# Sequence changes in a nanobody designed against a methionyl-tRNA formyltransferase-like protein

The target was a methionyl-tRNA formyltransferase-like protein from Pseudomonadota.

Target sequence: MDQFDETLRKATANLKENYFQLPIAGSEKVTYRERVYCYELYHQMRVHWPKESMYSLCGEIDKGGHPLVRGNGLDNLKPDFLVHVPGTMDENYLVMEVKPGNCSSKGIAKDIETLNAFVQHANYQRAILLIYGTTLDNLSKRVQNELQRANGEVEIWTHNTCLFSASREG

Starting binder (numbered sequentially, without an antibody scheme): EVQLVESGGGLVQAGGSLRLSCAASGSILNALFIGWYRQAPGKQRVVVASIISDSILYYSNSVKGRFTISRDNAKNTVYLQMNSLKPEDTAVYYCWLYRVGRGDYWGQGTQVTVSS

The predicted pose of the binder on its target:
Amino acid sequence: MDQFDETLRKATANLKENYFQLPIAGSEKVTYRERVYCYELYHQMRVHWPKESMYSLCGEIDKGGHPLVRGNGLDNLKPDFLVHVPGTMDENYLVMEVKPGNCSSKGIAKDIETLNAFVQHANYQRAILLIYGTTLDNLSKRVQNELQRANGEVEIWTHNTCLFSASREG
Amino acid sequence: EVQLVESGGGLVQAGGSLRLSCAASGSILNALFIGWYRQAPGKQRVVVASIISDSILYYSNSVKGRFTISRDNAKNTVYLQMNSLKPEDTAVYYCWLYRVGRGDYWGQGTQVTVSS
């Protein structure tokens, strides 16, 4: 069992229901809050991070720090998670993007392109797209088609509900 | 469309320093990656240093501690400060930029020759 895979399974198993969706004040609707899921996932991964690991986990914490970002077109240039040894291209282990279960095919395609670019141009060994709050079969056909186009260079993981851990598809 | 133009290459003795510049014809703010590759004679083009997602700095092991990448967003310019140069640093150095949805943009290259 890969140490990262074990850590991801443990971390996702500890994500409570309120981190998948948040109630909207004055409404019975709930909504996916990707940032809330990712913050708790980062916390749980840090809690379960192997003490002997040479790799650092970098989360989404710096995403909004550049003052020249002019709204949504420049948001999210950083992937949600990186696992690497800072300052070298030779120790880049993993890049991961996270999407909620109501993701669009365009958002998926953008994330897959970003993940492939990290593998291809930044020497990352692994790329993961983690989709939470759904199963693979419950995604729209358009999203399923985008995931199929990832063609094995991007690992697809799903995290259905808080009762389960994330698991790798296919 | 972005055009990239390198400058600052040349001949230098081992132990010396050079500073490469890359001027971009348009904004570099939307680049997922921006940085420098090099190609030694008979070798493949390989990454030297890059700025990832506007803030994460990466260096190949062969240049770590000797080279420093930086950028000036107002001037749409990226720099490579090369110190403690060695003969094995001899290569054509290419400025490179990657934009999601657009792909790679490459400069024409600038020659760096390090004599022993």

All structures and effects on binding were computed rather than measured.

Design 1. Changing binder Phe33 to Ile, in CDR1, was expected to weaken binding. The phenyl ring had rested against target Ala117, Phe118, His121 and Ala122, at the end of a helix. The variant could not be placed reliably on the target, possibly because a smaller, branched side chain could not cover this patch. The starting design was retained.

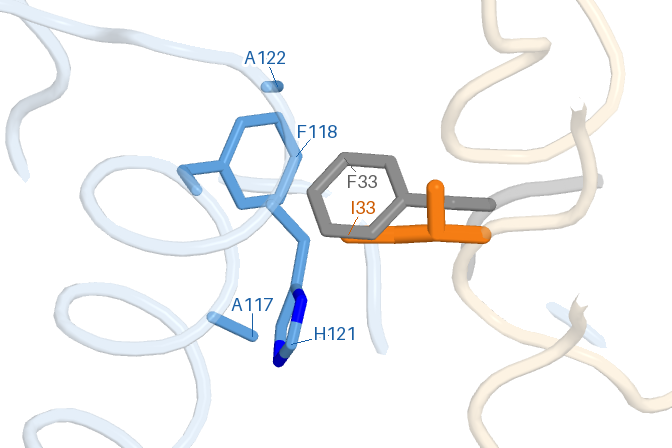
Binder Phe33 to Ile, with the old side chain in gray, the new one in orange, and target Ala117, Phe118, His121 and Ala122 in blue. Each close-up shows one of several predicted models, with close polar atoms joined by dashes; the text follows the consensus of the predictions, so the two can differ.

Design 2. For binder Ser53 to Gln (CDR2) with Val100 to His (CDR3), predicted binding was, in a word, worse. Ser53 had hydrogen-bonded to the backbone of target Leu77 and touched Lys78, while Val100 had lain against target Glu113. Either larger residue might have crowded its site, but no dependable complex emerged to distinguish them, and neither was kept.

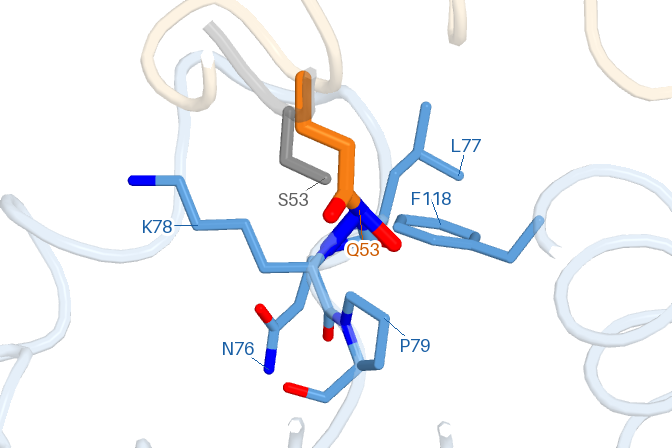
Binder Ser53 to Gln beside target Leu77, Lys78 and Pro79.

Design 3. Binder Tyr58 to Pro, in CDR2, was modelled and appeared to leave binding about the same. Tyrosine had hydrogen-bonded to target His84 and Tyr124 and contacted Thr88, Met89 and Asn92. Proline lost both bonds but lay along target Gly87, Thr88 and Met89, and binder Asp104 gained a hydrogen bond to target His121. The tyrosine's bonds thus seemed dispensable or open to compensation. The starting design remained the best design so far.

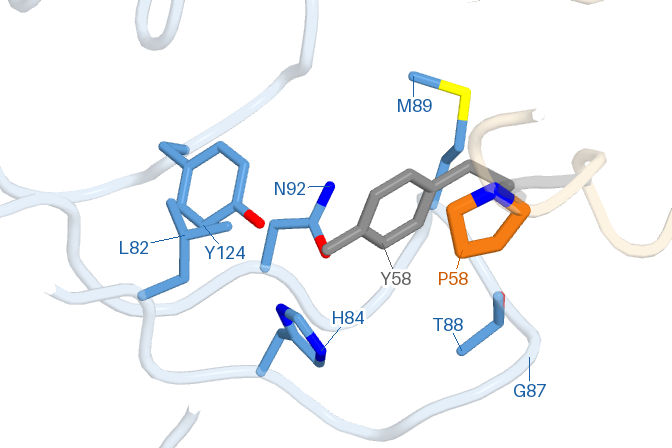
Binder Tyr58 to Pro beside target His84, Gly87, Thr88, Met89 and Tyr124.

Design 4. Binder Phe33 to His and Asp104 to Asn, applied together, yielded a looser predicted binder and were not kept. Asp104, in CDR3, had only grazed target His121, whereas Phe33 had covered the largely nonpolar patch around target Phe118. The more polar histidine ring was therefore the likelier cause, although the new contacts were uncertain.

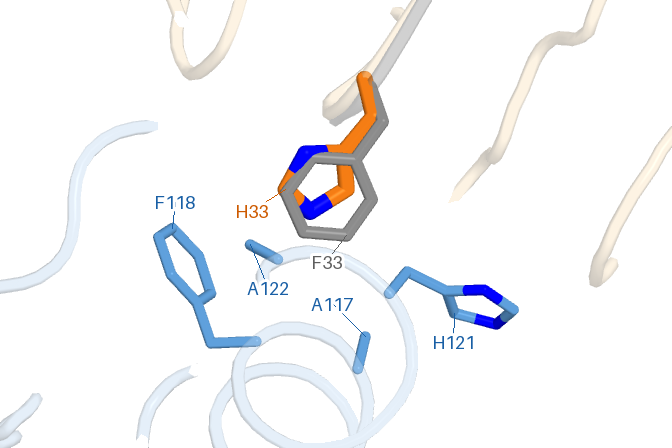
Binder Phe33 to His, overlaid on the earlier pose, beside target Ala117, Phe118, His121 and Ala122.

Design 5. The variant with binder Ser53 to Ala, Tyr59 to Asp and Val100 to Leu was predicted to bind more tightly than the best design so far. Ala53 packed against target Leu77 and Lys78 without the serine's hydrogen bond. Leu100 extended the valine's contact with target Glu113 to Lys110 and Thr114 on the same helix. Asp59, in CDR2, lost a backbone hydrogen bond to target Met89 and merely brushed Gly87, and binder Asn61 stopped packing against target Asp90. Broader packing may have outweighed these losses, but no single change could be credited. All three were carried forward.

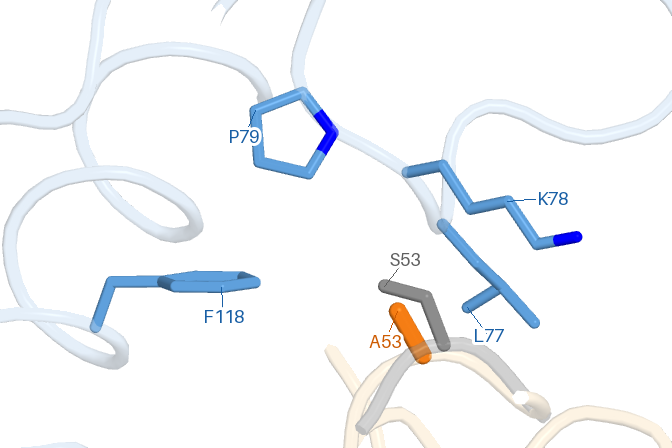
Binder Ser53 to Ala beside target Leu77, Lys78, Pro79 and Phe118.

Design 6. Binder Phe33 to Leu with Asp104 to Thr was expected to make binding much weaker, and was discarded. No reliable arrangement of the chains was found. Since Asp104 had scarcely met the target, the result suggested that leucine, though hydrophobic, could not replace a flat ring against target Phe118 and His121.

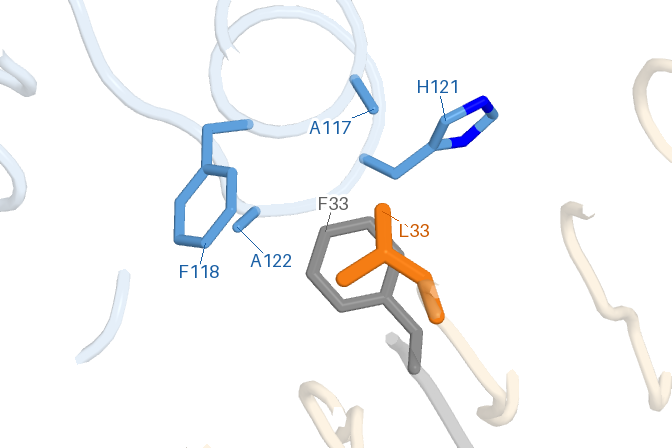
Binder Phe33 to Leu beside target Ala117, Phe118, His121 and Ala122.

Design 7. For binder Ala53 to Gln, Leu100 to Arg and Gly101 to Asn, the prediction was far worse, and none was kept. Ala53 had fitted against target Leu77 and Lys78, Leu100 had followed the target helix, and the Gly101 backbone had hydrogen-bonded to target Glu113. With the new complex unresolved, crowding by glutamine, repulsion between arginine and target Lys110, and loss of glycine's flexibility all remained possible causes.

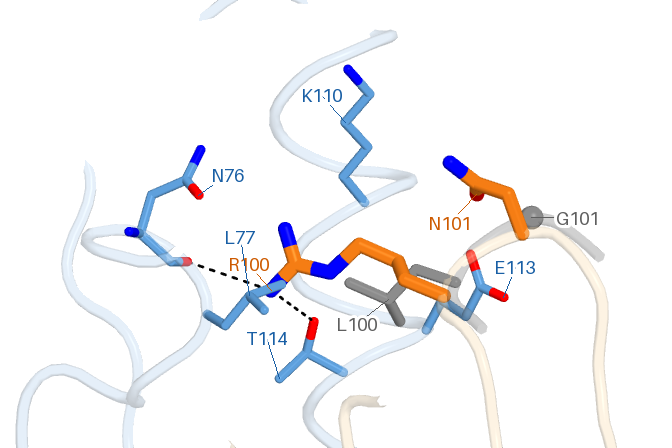
Binder Leu100 to Arg and Gly101 to Asn beside target Lys110, Glu113 and Thr114.

Design 8. Binder Phe33 to Val with Arg99 to His, when modelled, appeared to impair binding severely, and the pair was dropped. The variant had no trustworthy position on the target. Arg99, in CDR3, had made only glancing contact with target Glu113, so removal of the ring from the target's Phe118 patch was the more plausible explanation.

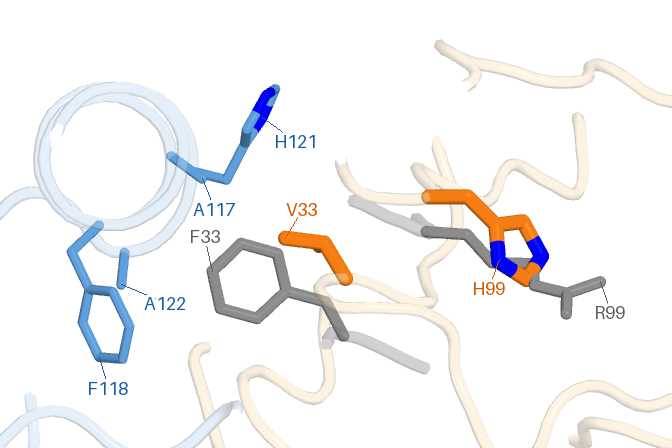
Binder Phe33 to Val and Arg99 to His, with target Ala117, Phe118, His121 and Ala122.

Design 9. The variant with binder Asp54 to Gly and Tyr58 to Met, both in CDR2, was predicted to bind more strongly than the best design so far. In that design, Tyr58 had packed only against target Met89, whereas methionine also reached His84, Gly87, Thr88 and Asn92. Gly54 lightly touched target Leu74 and Leu77, where aspartate had made no steady contact. Binder Asp59 gained backbone-to-backbone hydrogen bonds with target Gly87 and Met89, although binder Leu100 left target Lys110. The flexible methionine may have let the backbones pair, but the glycine could also have contributed. Both were carried forward.

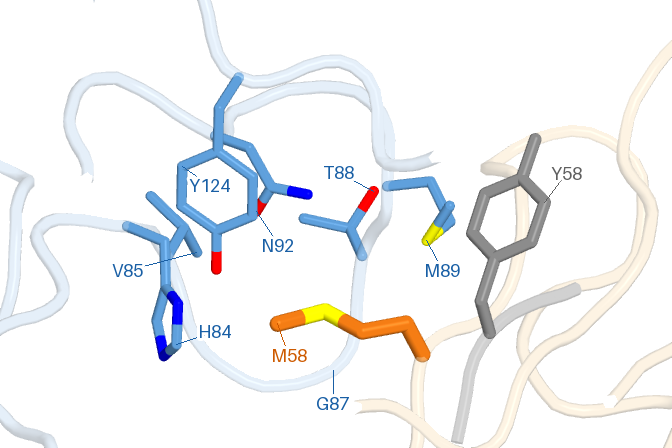
Binder Tyr58 to Met beside target His84, Gly87, Thr88, Met89 and Asn92.

Design 10. Binder Leu29 to Ile (CDR1) and Arg99 to His yielded predicted binding comparable to that of the best design so far, and were not adopted. Ile29 packed against target Leu74, which leucine had only skimmed, and His99 stayed as marginal to target Glu113 as arginine had been. This tolerance of His99 further implicated Val33 in design 8.

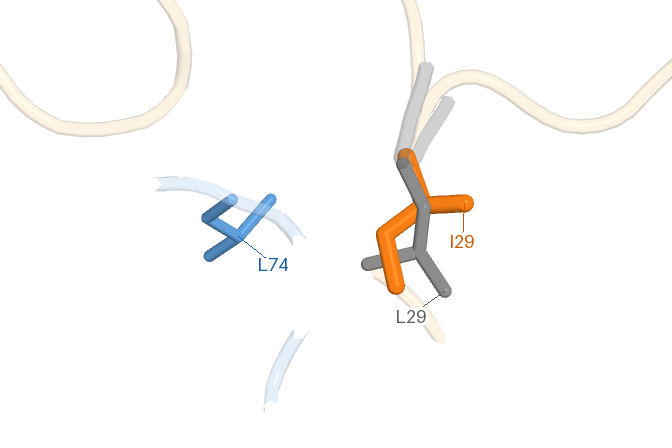
Binder Leu29 to Ile beside target Leu74.

Design 11. Binder Asn30 to Ser, Ile52 to Val and Tyr98 to Asp were together expected to weaken binding greatly, and were rejected. Asn30 (CDR1) had hardly reached target Leu77, but Ile52 (CDR2) had contacted target Met89 and Phe118. Tyr98 (CDR3) had lain against target Ala117 and His121 and hydrogen-bonded to Glu113. No credible complex was obtained. Lost packing and a new negative charge near target Glu113 were both plausible causes.

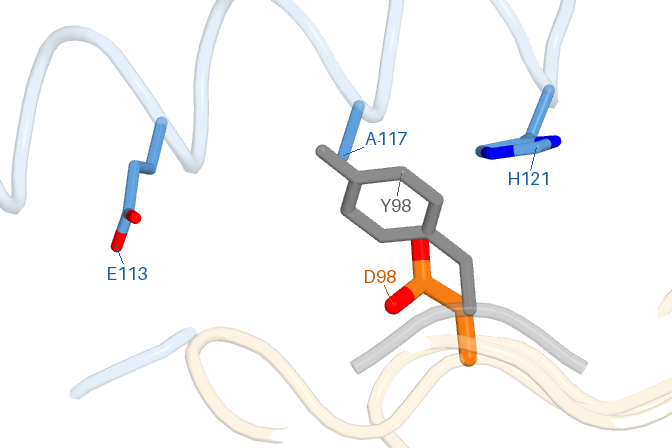
Binder Tyr98 to Asp beside target Glu113, Ala117 and His121.

Design 12. With binder Phe33 to Arg, Ser50 to Asp and Asp104 to Glu, computed binding was much worse, and none was retained. Ser50 (CDR2) had just reached target Met89, and Asp104 target His121. The new contacts could not be assigned, but placing charges against the target's nonpolar Met89 and the patch formerly covered by binder Phe33 was probably costly.

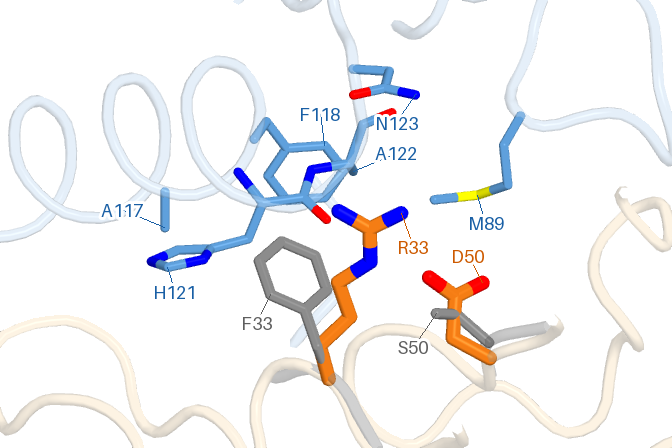
Binder Phe33 to Arg and Ser50 to Asp, overlaid on the earlier pose, beside target Met89, Phe118 and His121.

Design 13. Binder Leu100 to Glu appeared to leave modelled binding essentially unaffected. Leucine had contacted target Glu113 and Thr114, whereas glutamate packed only against Thr114 and formed a hydrogen bond to it. That bond may have offset the lost packing. Leucine was retained.

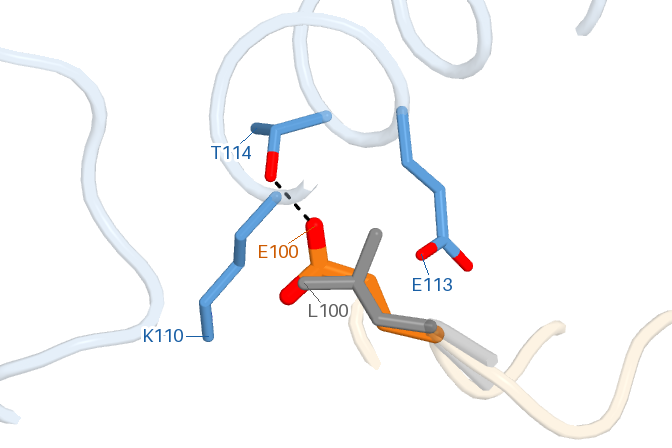
Binder Leu100 to Glu beside target Lys110, Glu113 and Thr114.

Design 14. Binder Ile56 to Leu, in CDR2, yielded a tighter predicted binder and was carried forward. Both isomers rested against target Lys78. Elsewhere, binder Ile52 gained contact with target Ala122, and binder Tyr98 lost its hydrogen bond to target Glu113. The altered branching may have let CDR2 settle differently, but the contacts did not clearly explain the gain.

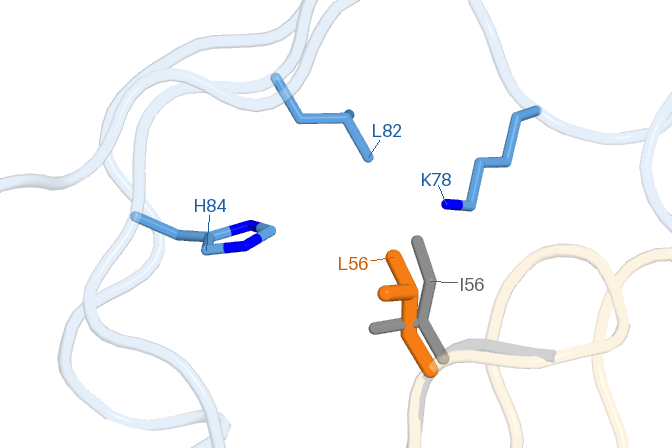
Binder Ile56 to Leu beside target Lys78, Leu82 and His84.

Design 15. The binder Leu56 to Asn variant was predicted to bind far less tightly than the best design so far. Asparagine lost the contact with target Lys78, and the binder shifted. Its Ser50, Ile52 and Ala53 stopped packing against target Met89, Ala122 and Lys78, respectively. New hydrogen bonds from binder Tyr37 to target His121 and binder Tyr98 to target Glu113 apparently did not compensate. A nonpolar side chain against the lysine's hydrocarbon portion seemed to help position CDR2, and Leu56 was kept.

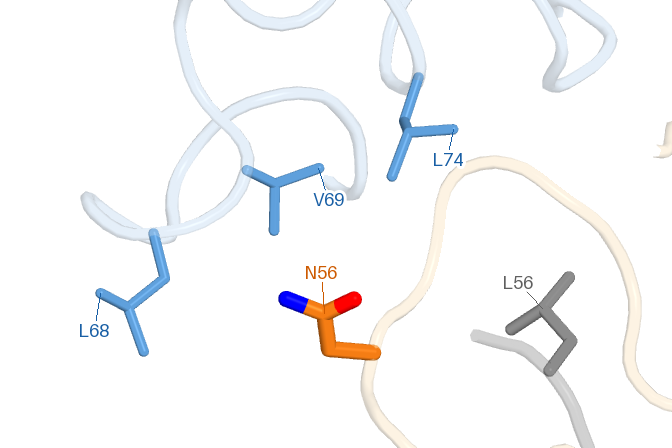
Binder Leu56 to Asn, with the earlier binder overlaid on the new pose, and target Leu68, Val69 and Leu74.

Design 16. Binder Leu32 to Tyr (CDR1) with Ala53 to Arg was expected to make binding far weaker, and was discarded. Leu32 had met target Phe118, and Ala53 target Leu77 and Lys78. The variant could not be positioned with confidence. Both changes added bulk, and arginine might also have been repelled by the lysine.

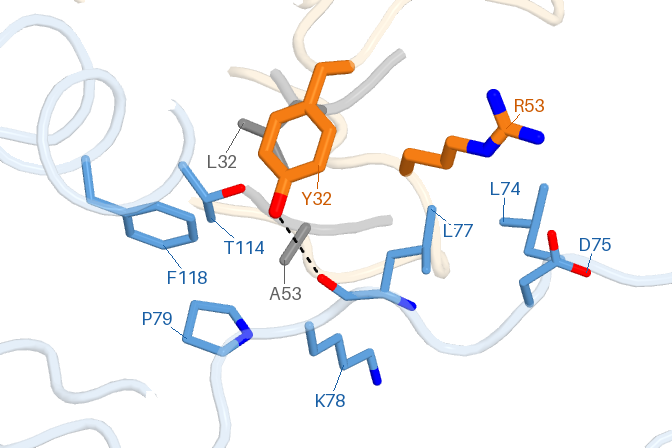
Binder Leu32 to Tyr and Ala53 to Arg beside target Leu77, Lys78, Thr114 and Phe118.

Design 14 was the best overall, with a confidently modelled interface and far better predicted binding than the starting binder. It carried Ser53 to Ala, Asp54 to Gly, Ile56 to Leu, Tyr58 to Met, Tyr59 to Asp and Val100 to Leu.

Final binder sequence: EVQLVESGGGLVQAGGSLRLSCAASGSILNALFIGWYRQAPGKQRVVVASIIAGSLLMDSNSVKGRFTISRDNAKNTVYLQMNSLKPEDTAVYYCWLYRLGRGDYWGQGTQVTVSS

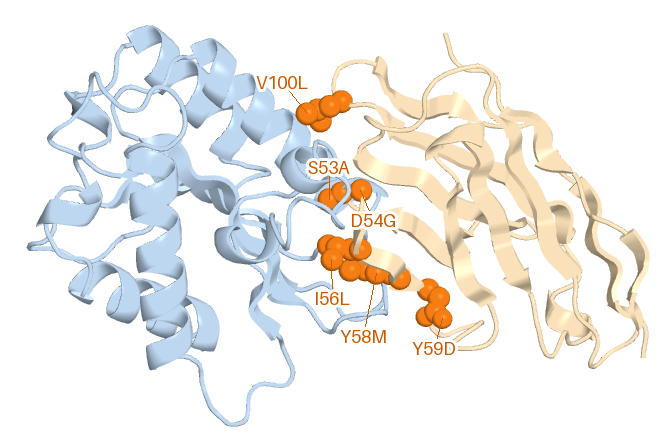
The final complex, with the target in pale blue, the binder in pale orange and side chains differing from the start as orange spheres.

The predictions favored aromatic and nonpolar cover for target Ala117, Phe118, His121 and Ala122, supplied by binder Leu32, Phe33, Ile52, Trp96 and Tyr98. Every design lacking Phe33 fared worse, although only isoleucine was tested alone. Beside target Leu77 and Lys78, the favored binders had a small residue at position 53 and an aliphatic one, preferably leucine, at 56.

Along the target loop from Gly87 to Asn92, the predictions favored packing by binder Met58 and backbone pairing through position 59, supported by framework Val47 and Asn61. Binder position 58 did not need its tyrosine, and position 100 accepted leucine or glutamate against target Thr114, while the binder's Gly101 backbone bonded to target Glu113.

The clearest changes to avoid in the binder were removal of Phe33 and a polar asparagine at 56. On the weaker evidence of combined changes, the predictions also disfavored long side chains at 53, extra bulk at 32 or 101, histidine or arginine at 100, and aspartate at 50 or 98.